# Designing a minibinder for PTS cellobiose transporter subunit IIB

The target is PTS cellobiose transporter subunit IIB from Lactobacillales.

Target sequence: MKRALIICAGGMSSSLIAKKTTDYLQGKGKDIELDATSQSQGAKMIEKDEFDLYLVSPQTKMYFSSLEKAANKKGKPIVNIPPQAYVPIPMGIEKMAKLVENNI

Starting binder sequence: GYDYERIVDRAEEWFRDLVEVLEEYIGKGKMTEDAARFVARQAIEGYLENMDPRLRRRLSEEDIERATRLMLRRARRRAHR

This is the structural model for those sequences.
Amino acid sequence: MKRALIICAGGMSSSLIAKKTTDYLQGKGKDIELDATSQSQGAKMIEKDEFDLYLVSPQTKMYFSSLEKAANKKGKPIVNIPPQAYVPIPMGIEKMAKLVENNI
Amino acid sequence: GYDYERIVDRAEEWFRDLVEVLEEYIGKGKMTEDAARFVARQAIEGYLENMDPRLRRRLSEEDIERATRLMLRRARRRAHR
Repeated sequence: MKRALIICAGGMSSSLIAKKTTDYLQGKGKDIELDATSQSQGAKMIEKDEFDLYLVSPQTKMYFSSLEKAANKKGKPIVNIPPQAYVPIPMGIEKMAKLVENNI
Repeated sequence: GYDYERIVDRAEEWFRDLVEVLEEYIGKGKMTEDAARFVARQAIEGYLENMDPRLRRRLSEEDIERATRLMLRRARRRAHR
């Protein structure tokens, strides 16, 4: 099981996108799970080293440099989520899933 | 009450790329109402939590909903739908 973490503003909202993307990926037979956390917990969650990929939401991209430093210290990839992948419609979930597969 | 127009102005300025996708998808008929509300609310909450957290703590759920509806109304007008 590979795991990816969305770092976002207001944690609970991105749980919807994490759930939908997980269901989409697992429905395609991919052994990948997404979760979400708030920006304020982002560096702490990276320090725990329980994820294989970090995804920074459009609303928190101003924190990317600091989160990137933490992820690089753990040797883990981190990417910005383009806004088209952060829309909970089928096309957006497909773009998020592709982002995850290409970077995990 | 609160200056919802200023809140929306700031959120739109801060998250321009996300708002542009919202407008594009509304205009192309790709957006459900629930998805549009989600995106607009994410921009409002994201602005408040990161740039004005003291104001965020003072706003009720109804205040957030009013700001969200205002952003959606503006986005629909700009999308010409």

All structures and binding effects described here are computed predictions, not laboratory measurements.

## Side chains along binder helices 2 and 3

Q: The change D17M replaces a helix 2 aspartate that forms a salt bridge with the target's K61. Does predicted binding go down?

A: Yes, it goes down. The mutant cannot be placed reliably on the target. Methionine is uncharged, so losing the pairing with lysine is a likely cause. The starting design remains the incumbent, the best design so far and the basis for the next change.

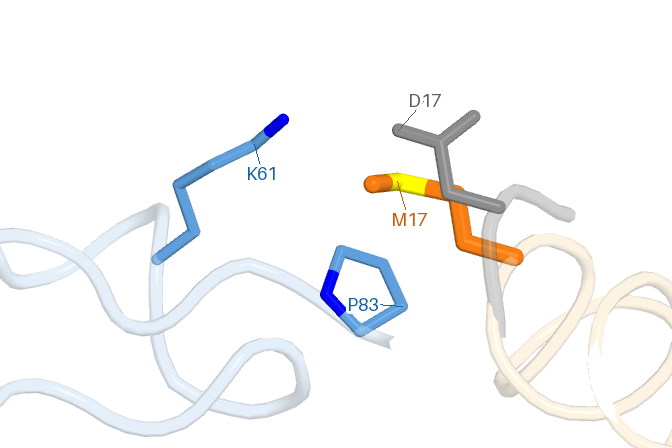
D17M, with the old side chain in gray, the new one in orange and the target's K61 and P83 in blue. The close-ups each come from a single predicted structure, whose polar contacts are dashed; the discussion ignores those that don't recur across predictions.

Q: The binder's G46, in helix 3, only grazes the target's A9 and Q59. Would the G46Y mutant bind less well than the incumbent?

A: Yes, it is predicted to bind far less well, and no dependable bound arrangement emerges. Glycine lets a helix approach another surface closely, and there is probably no room here for a tyrosine ring.

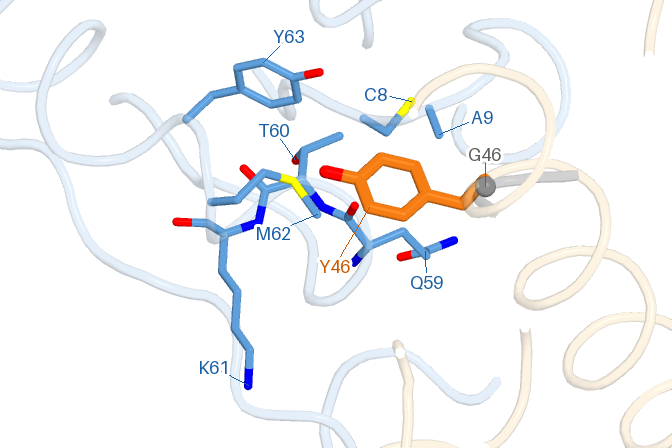
G46Y, overlaid on the earlier design's pose, with the target's A9, Q59 and T60.

Q: The binder's A35, also in helix 3, rests against the target's P88. How would you characterise the outcome of A35N?

A: Predicted binding is impaired, and the mutant's position on the target is uncertain. Alanine's methyl group suits the nonpolar proline ring, whereas the larger, polar asparagine may fit poorly.

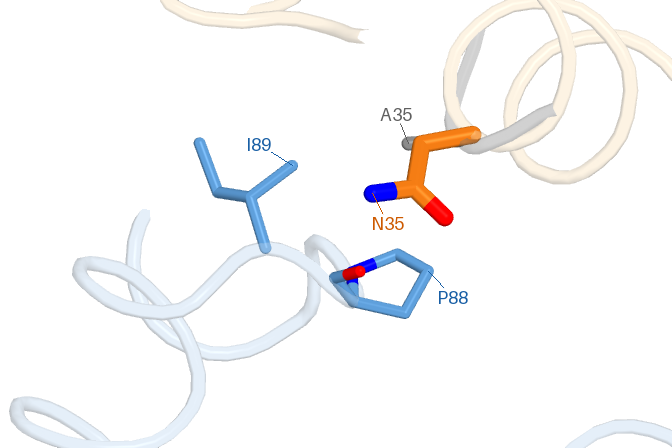
A35N, overlaid on the earlier design's pose, with the target's P88 and I89.

Q: The binder's F38, in helix 3, lies against the target's S13, L16, I17 and P88. Is F38D likely to strengthen binding?

A: No, it is predicted to weaken binding greatly, with no convincing complex. Aspartate replaces a broad ring with a short, charged group, which is probably costly to bury in this mostly hydrophobic patch.

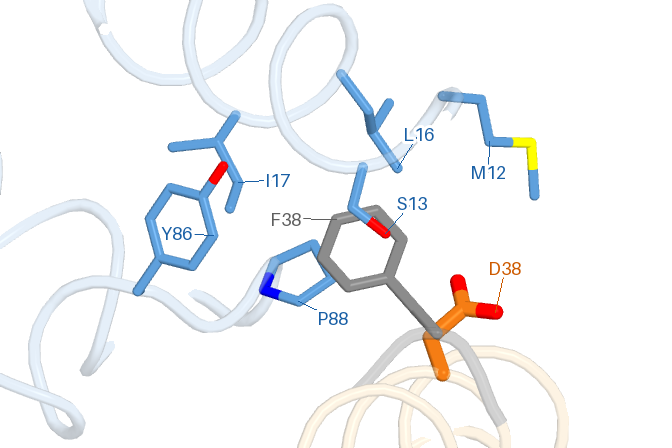
F38D with the target's S13, L16, I17 and P88.

Q: How would binding shift if the binder took on D17Y, putting tyrosine in place of the aspartate that pairs with the target's K61?

A: It is expected to weaken. The model is too uncertain to show new contacts. Tyrosine can form hydrogen bonds, but its neutral hydroxyl is presumably a poor substitute for a carboxylate.

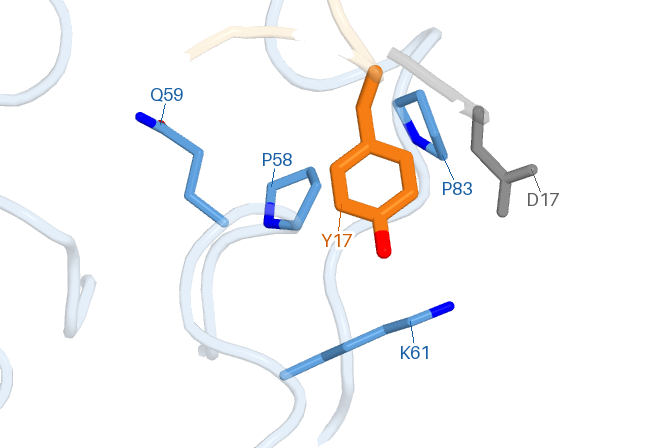
D17Y with the target's P58, Q59, K61 and P83.

Q: A35Y puts an aromatic ring where the binder's alanine meets the target's P88. After this change, does binding go down?

A: Yes, predicted binding drops sharply, and the mutant finds no clear seat on the target. Tyrosine costs more than the smaller asparagine, which suggests that space is limited here.

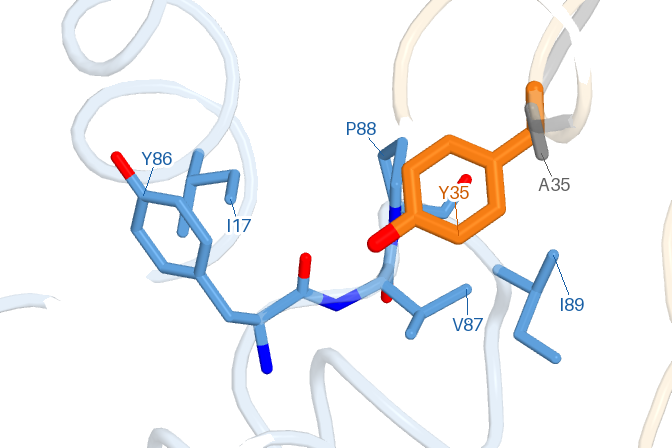
A35Y, overlaid on the earlier design's pose, with the target's V87, P88 and I89.

Q: F38Y adds a hydroxyl to the binder ring that touches the target's S13, L16, I17 and P88. Would this mutant bind less well than the incumbent?

A: No, it is predicted to bind about as well. The tyrosine still covers the target's L16, I17 and P88 and hydrogen-bonds to the S13 backbone. Elsewhere, binder L18 loses contact with target P83, and binder E49 loses its hydrogen bond to target G10. Gains and losses may cancel, and the change is not kept.

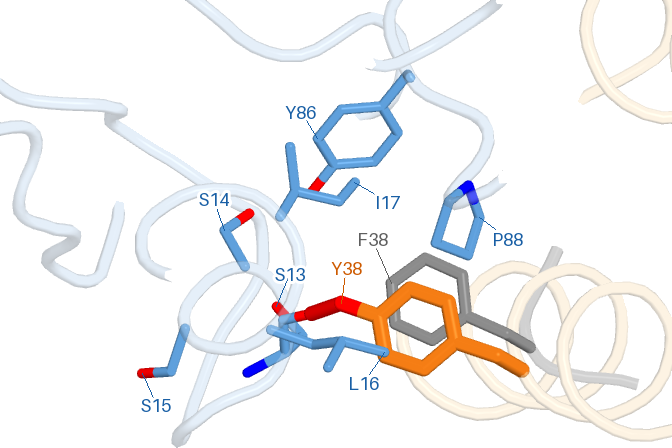
F38Y with the target's S13, L16, I17 and P88.

Q: D17I swaps the binder's salt-bridge partner for target K61 for a branched hydrocarbon. How would you describe the outcome?

A: Modelled binding is impaired, with no trustworthy placement. Methionine, tyrosine and isoleucine differ in shape yet all fall short, which points to a need for aspartate's charge, its small size or both.

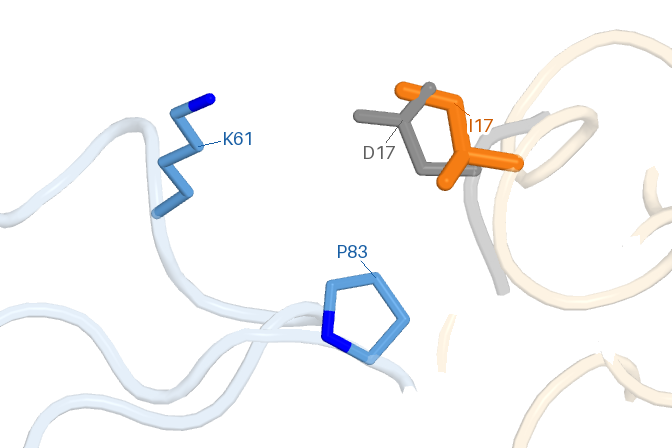
D17I with the target's K61 and P83.

## Facing the target's G10 and P83

Q: The binder's E49, in helix 3, touches the target's G10 and hydrogen-bonds to its backbone. Is E49V likely to strengthen binding?

A: Yes, stronger binding is predicted. Valine gives up the hydrogen bond and merely brushes the target's A9, so its own contacts do not explain the gain. Elsewhere, binder F15 and M51 now reach target M62, and binder Q42 settles against target Y86. Removing a charge that is costly to shield from water may let the binder sit better. The E49V mutant becomes the incumbent.

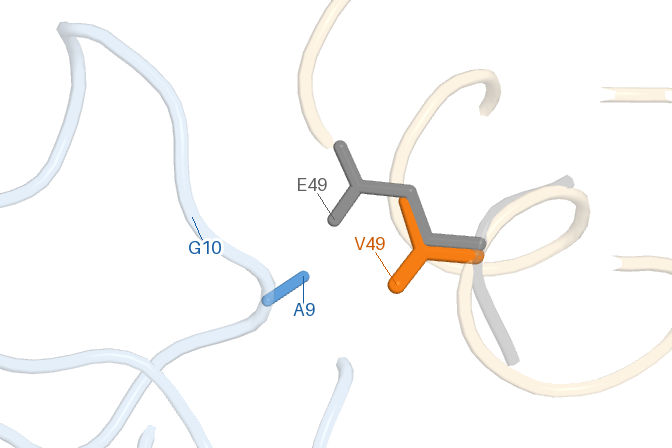
E49V with the target's A9 and G10.

Q: The binder's L18, in helix 2, leans on the target's P83. How would binding shift with L18Q?

A: It is expected to strengthen. Glutamine still touches the target's P83, adds contact with P58 and Q59, and hydrogen-bonds to Q59 and the P58 backbone. Its amide seems to satisfy polar groups that leucine cannot. Binder F38 also gains contact with target Y86, while binder Q42 meets target Q59 and loses its hydrogen bond to target S13. L18Q joins E49V in the incumbent.

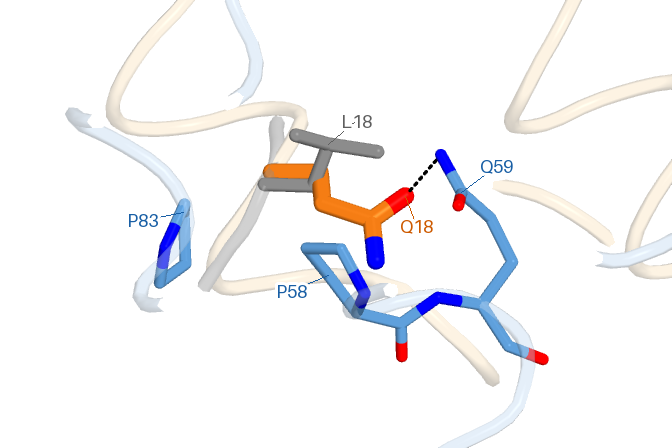
L18Q with the target's P58, Q59 and P83.

## The binder's aromatic contacts and their surroundings

Q: The binder's F38 now lies against the target's L16, I17, Y86 and P88. After F38E, does binding go down?

A: Yes, computed binding falls. Glutamate hydrogen-bonds to the target's S13 but loses the contacts the ring makes. The polar bond apparently cannot repay the lost hydrophobic burial.

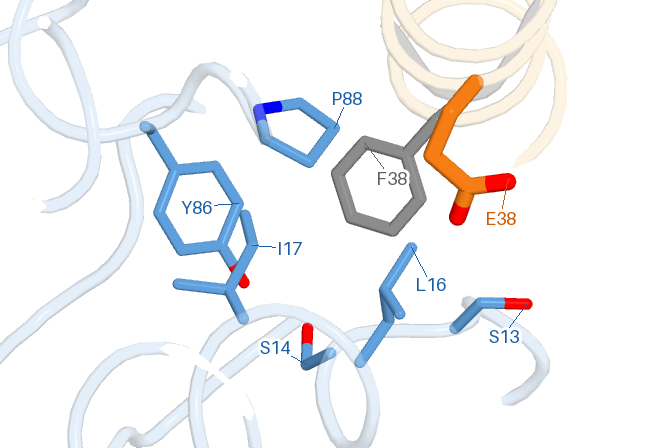
F38E with the target's S13, L16, I17, Y86 and P88.

Q: The binder's F15, in the loop before helix 2, touches the target's Q59 and M62. Would the F15L mutant bind less well than the incumbent?

A: Yes, less well, according to the prediction. Leucine keeps target Q59, but both it and binder M51 lose target M62. Binder W14 gains contact with target Q59, and binder Q18 a hydrogen bond to the target's Y86 backbone, yet these do not compensate. The ring's longer reach probably supports the packing around the target's methionine.

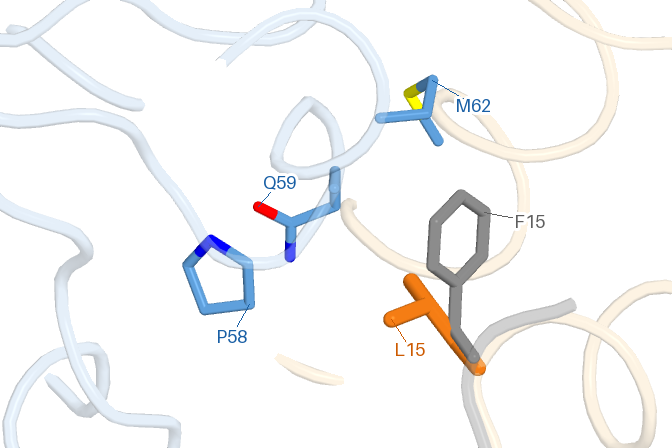
F15L with the target's P58, Q59 and M62.

Q: F38Q puts a neutral amide where the binder's ring meets the target's L16, I17, Y86 and P88. How would you characterise the result?

A: Predicted binding is impaired. Glutamine retains only target P88, and binder Q18 no longer rests against target P58. Since an uncharged replacement also suffers, loss of the ring probably matters in its own right.

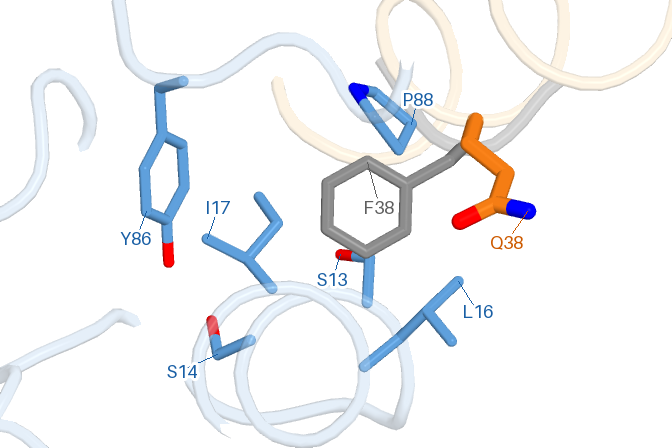
F38Q with the target's L16, I17, Y86 and P88.

Q: G46H adds an imidazole where the binder's glycine lightly touches the target's A9 and Q59. Is it likely to strengthen binding?

A: No, much weaker binding is predicted, and the bound geometry is unresolved. Like tyrosine, histidine probably crowds the spot where helix 3 passes close to the target.

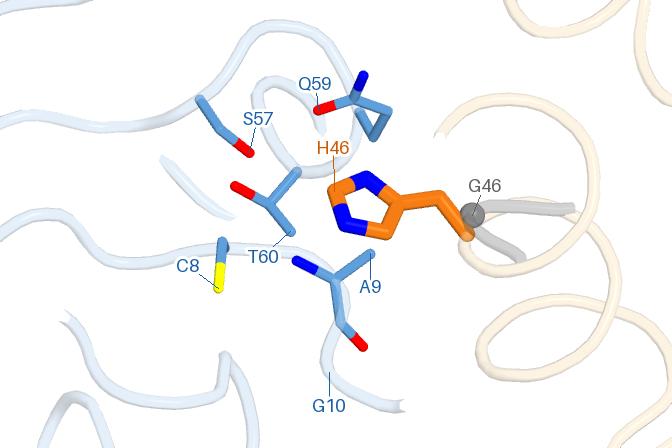
G46H, overlaid on the earlier design's pose, with the target's A9, G10 and Q59.

Q: The binder's R41, in helix 3, has no consistent contact with the target. How would binding shift with R41Q?

A: It is expected to stay about level. Glutamine finds no lasting partner either, so this position seems to contribute little to the interface. The incumbent keeps its arginine.

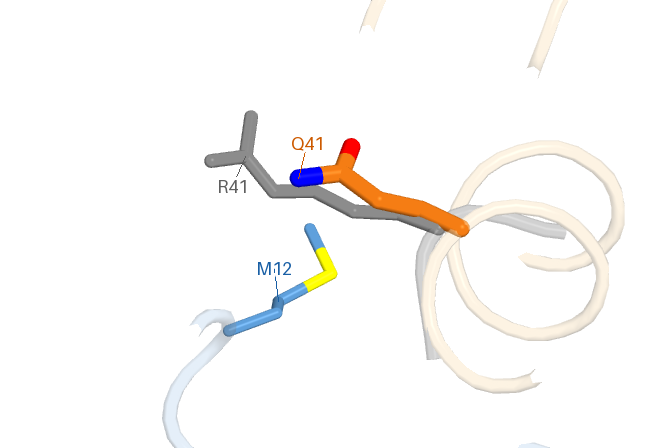
R41Q with the target's M12.

Q: D17F places a nonpolar ring where the binder's aspartate pairs with the target's K61. After this change, does binding go down?

A: Yes, predicted binding falls steeply. Phenylalanine lies against the target's P58 and P83, but the salt bridge is gone. Binder F15, Q18 and Q42 lose their packing with target M62, P58 and Q59 respectively, although Q42 regains its hydrogen bond to target S13. The ring seems to gain its contacts at the expense of the charge pair and the surrounding fit.

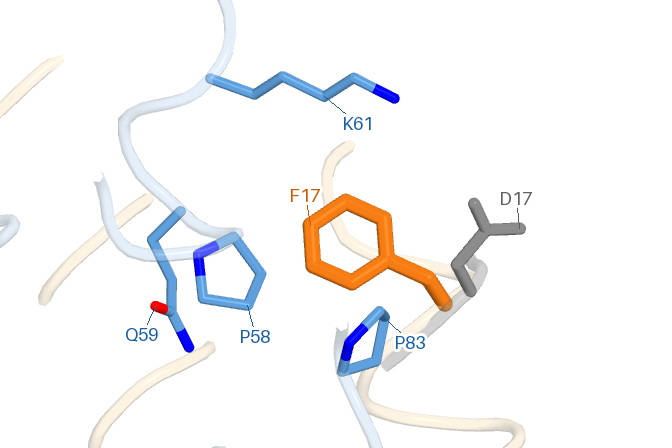
D17F with the target's P58, Q59, K61 and P83.

Q: F38Y returns, now alongside E49V and L18Q, with the original ring touching the target's L16, I17, Y86 and P88. Would this mutant bind less well than the incumbent?

A: No, modelled binding is about the same. Tyrosine again hydrogen-bonds to the target's S13 backbone and covers L16, I17 and P88, though not Y86. The ring appears to do the work, with no net benefit from the hydroxyl, and phenylalanine stays.

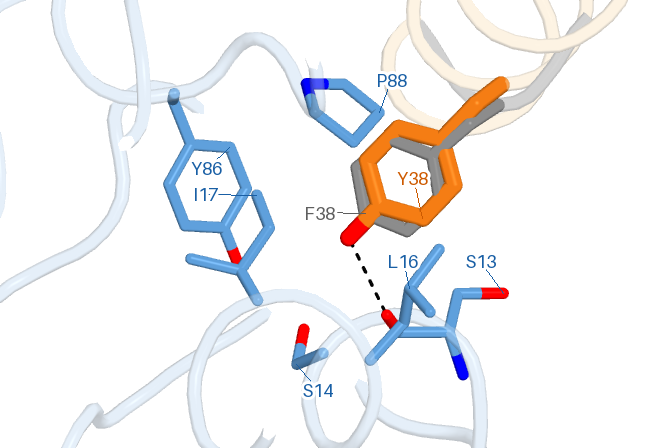
F38Y with the target's S13, L16, I17, Y86 and P88.

## The target's stretch from P58 to Y63

Q: The binder's Q18 touches the target's P58, Q59 and P83, with hydrogen bonds to Q59 and the P58 backbone. How would you describe the outcome of Q18K?

A: Predicted binding is severely impaired, leaving no reliable complex to inspect. The site accommodates leucine and glutamine, both neutral, so burying a positive charge is a plausible problem. Lysine also cannot reproduce an amide's ability to both donate and accept hydrogen bonds.

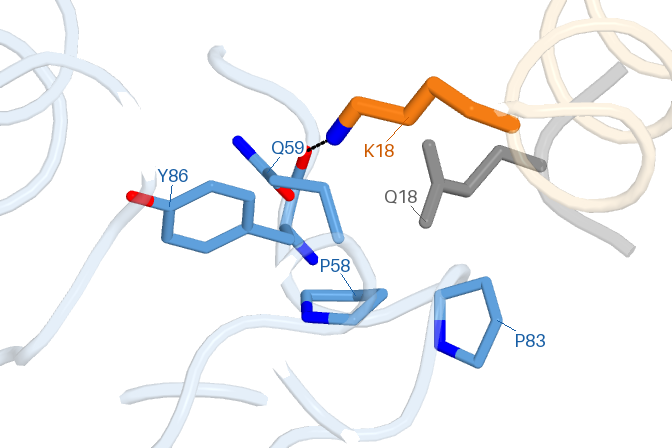
Q18K with the target's P58, Q59, P83 and Y86.

Q: The binder's N50, in helix 3, touches and hydrogen-bonds to the target's Y63. Is N50F likely to strengthen binding?

A: Yes, binding is predicted to strengthen. Phenylalanine forgoes the hydrogen bond but nestles among the target's A9, Q39, Q59, T60, M62 and Y63. Binder Q42 loses contact with target Q59. The ring probably fills a hollow that asparagine leaves largely empty, and N50F is kept.

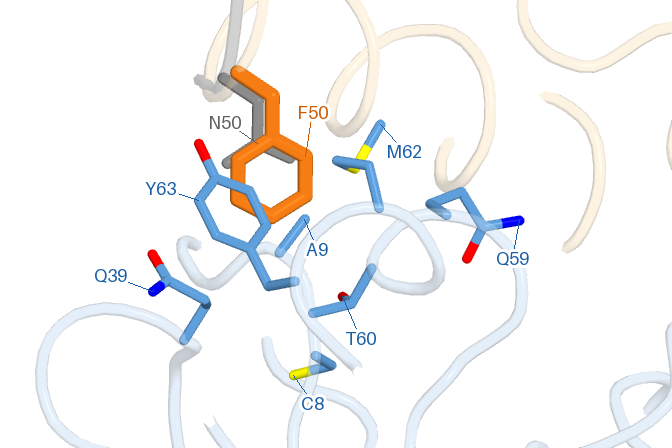
N50F with the target's A9, Q39, Q59, T60, M62 and Y63.

## The interface as a whole

The best design carries E49V, L18Q and N50F, and is predicted to bind far better than the starting design.

Final binder sequence: GYDYERIVDRAEEWFRDQVEVLEEYIGKGKMTEDAARFVARQAIEGYLVFMDPRLRRRLSEEDIERATRLMLRRARRRAHR

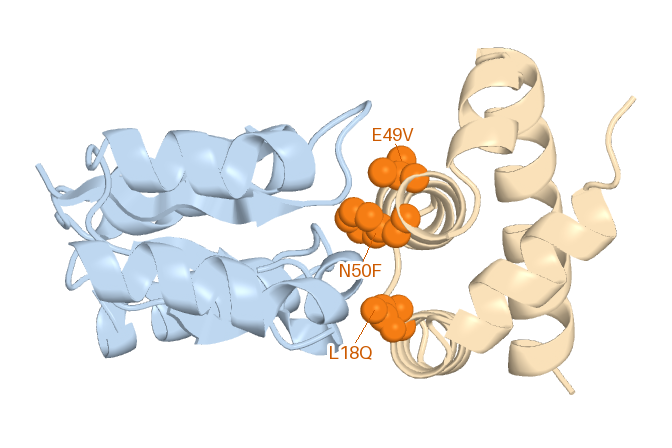
The final complex, with the target in pale blue, the binder in pale orange and the side chains changed by L18Q, E49V and N50F as orange spheres.

The predictions favor aromatic binder side chains on two target surfaces. Phenylalanine or tyrosine at position 38 covers the target's L16, I17 and P88, while phenylalanines at 15 and 50 engage the region around its Q59 and M62. The binder's V21, Y25, K30, M31 and V39 add contacts along the target's stretch from P83 to M91, though no mutant tests them.

Among polar residues, the predictions favor glutamine at binder position 18 and aspartate at 17. Their hydrogen bonds and salt bridge appear in earlier models, but the final one shows only packing, both against target P83 and the glutamine also against P58, so those explanations remain tentative. At binder position 49, valine is preferred to glutamate, apparently for indirect reasons.

The predictions also favor keeping the binder's G46 and A35 small. The changes to avoid are added bulk at those positions, loss of the ring at 38 or 15, lysine at 18, and large uncharged side chains at 17.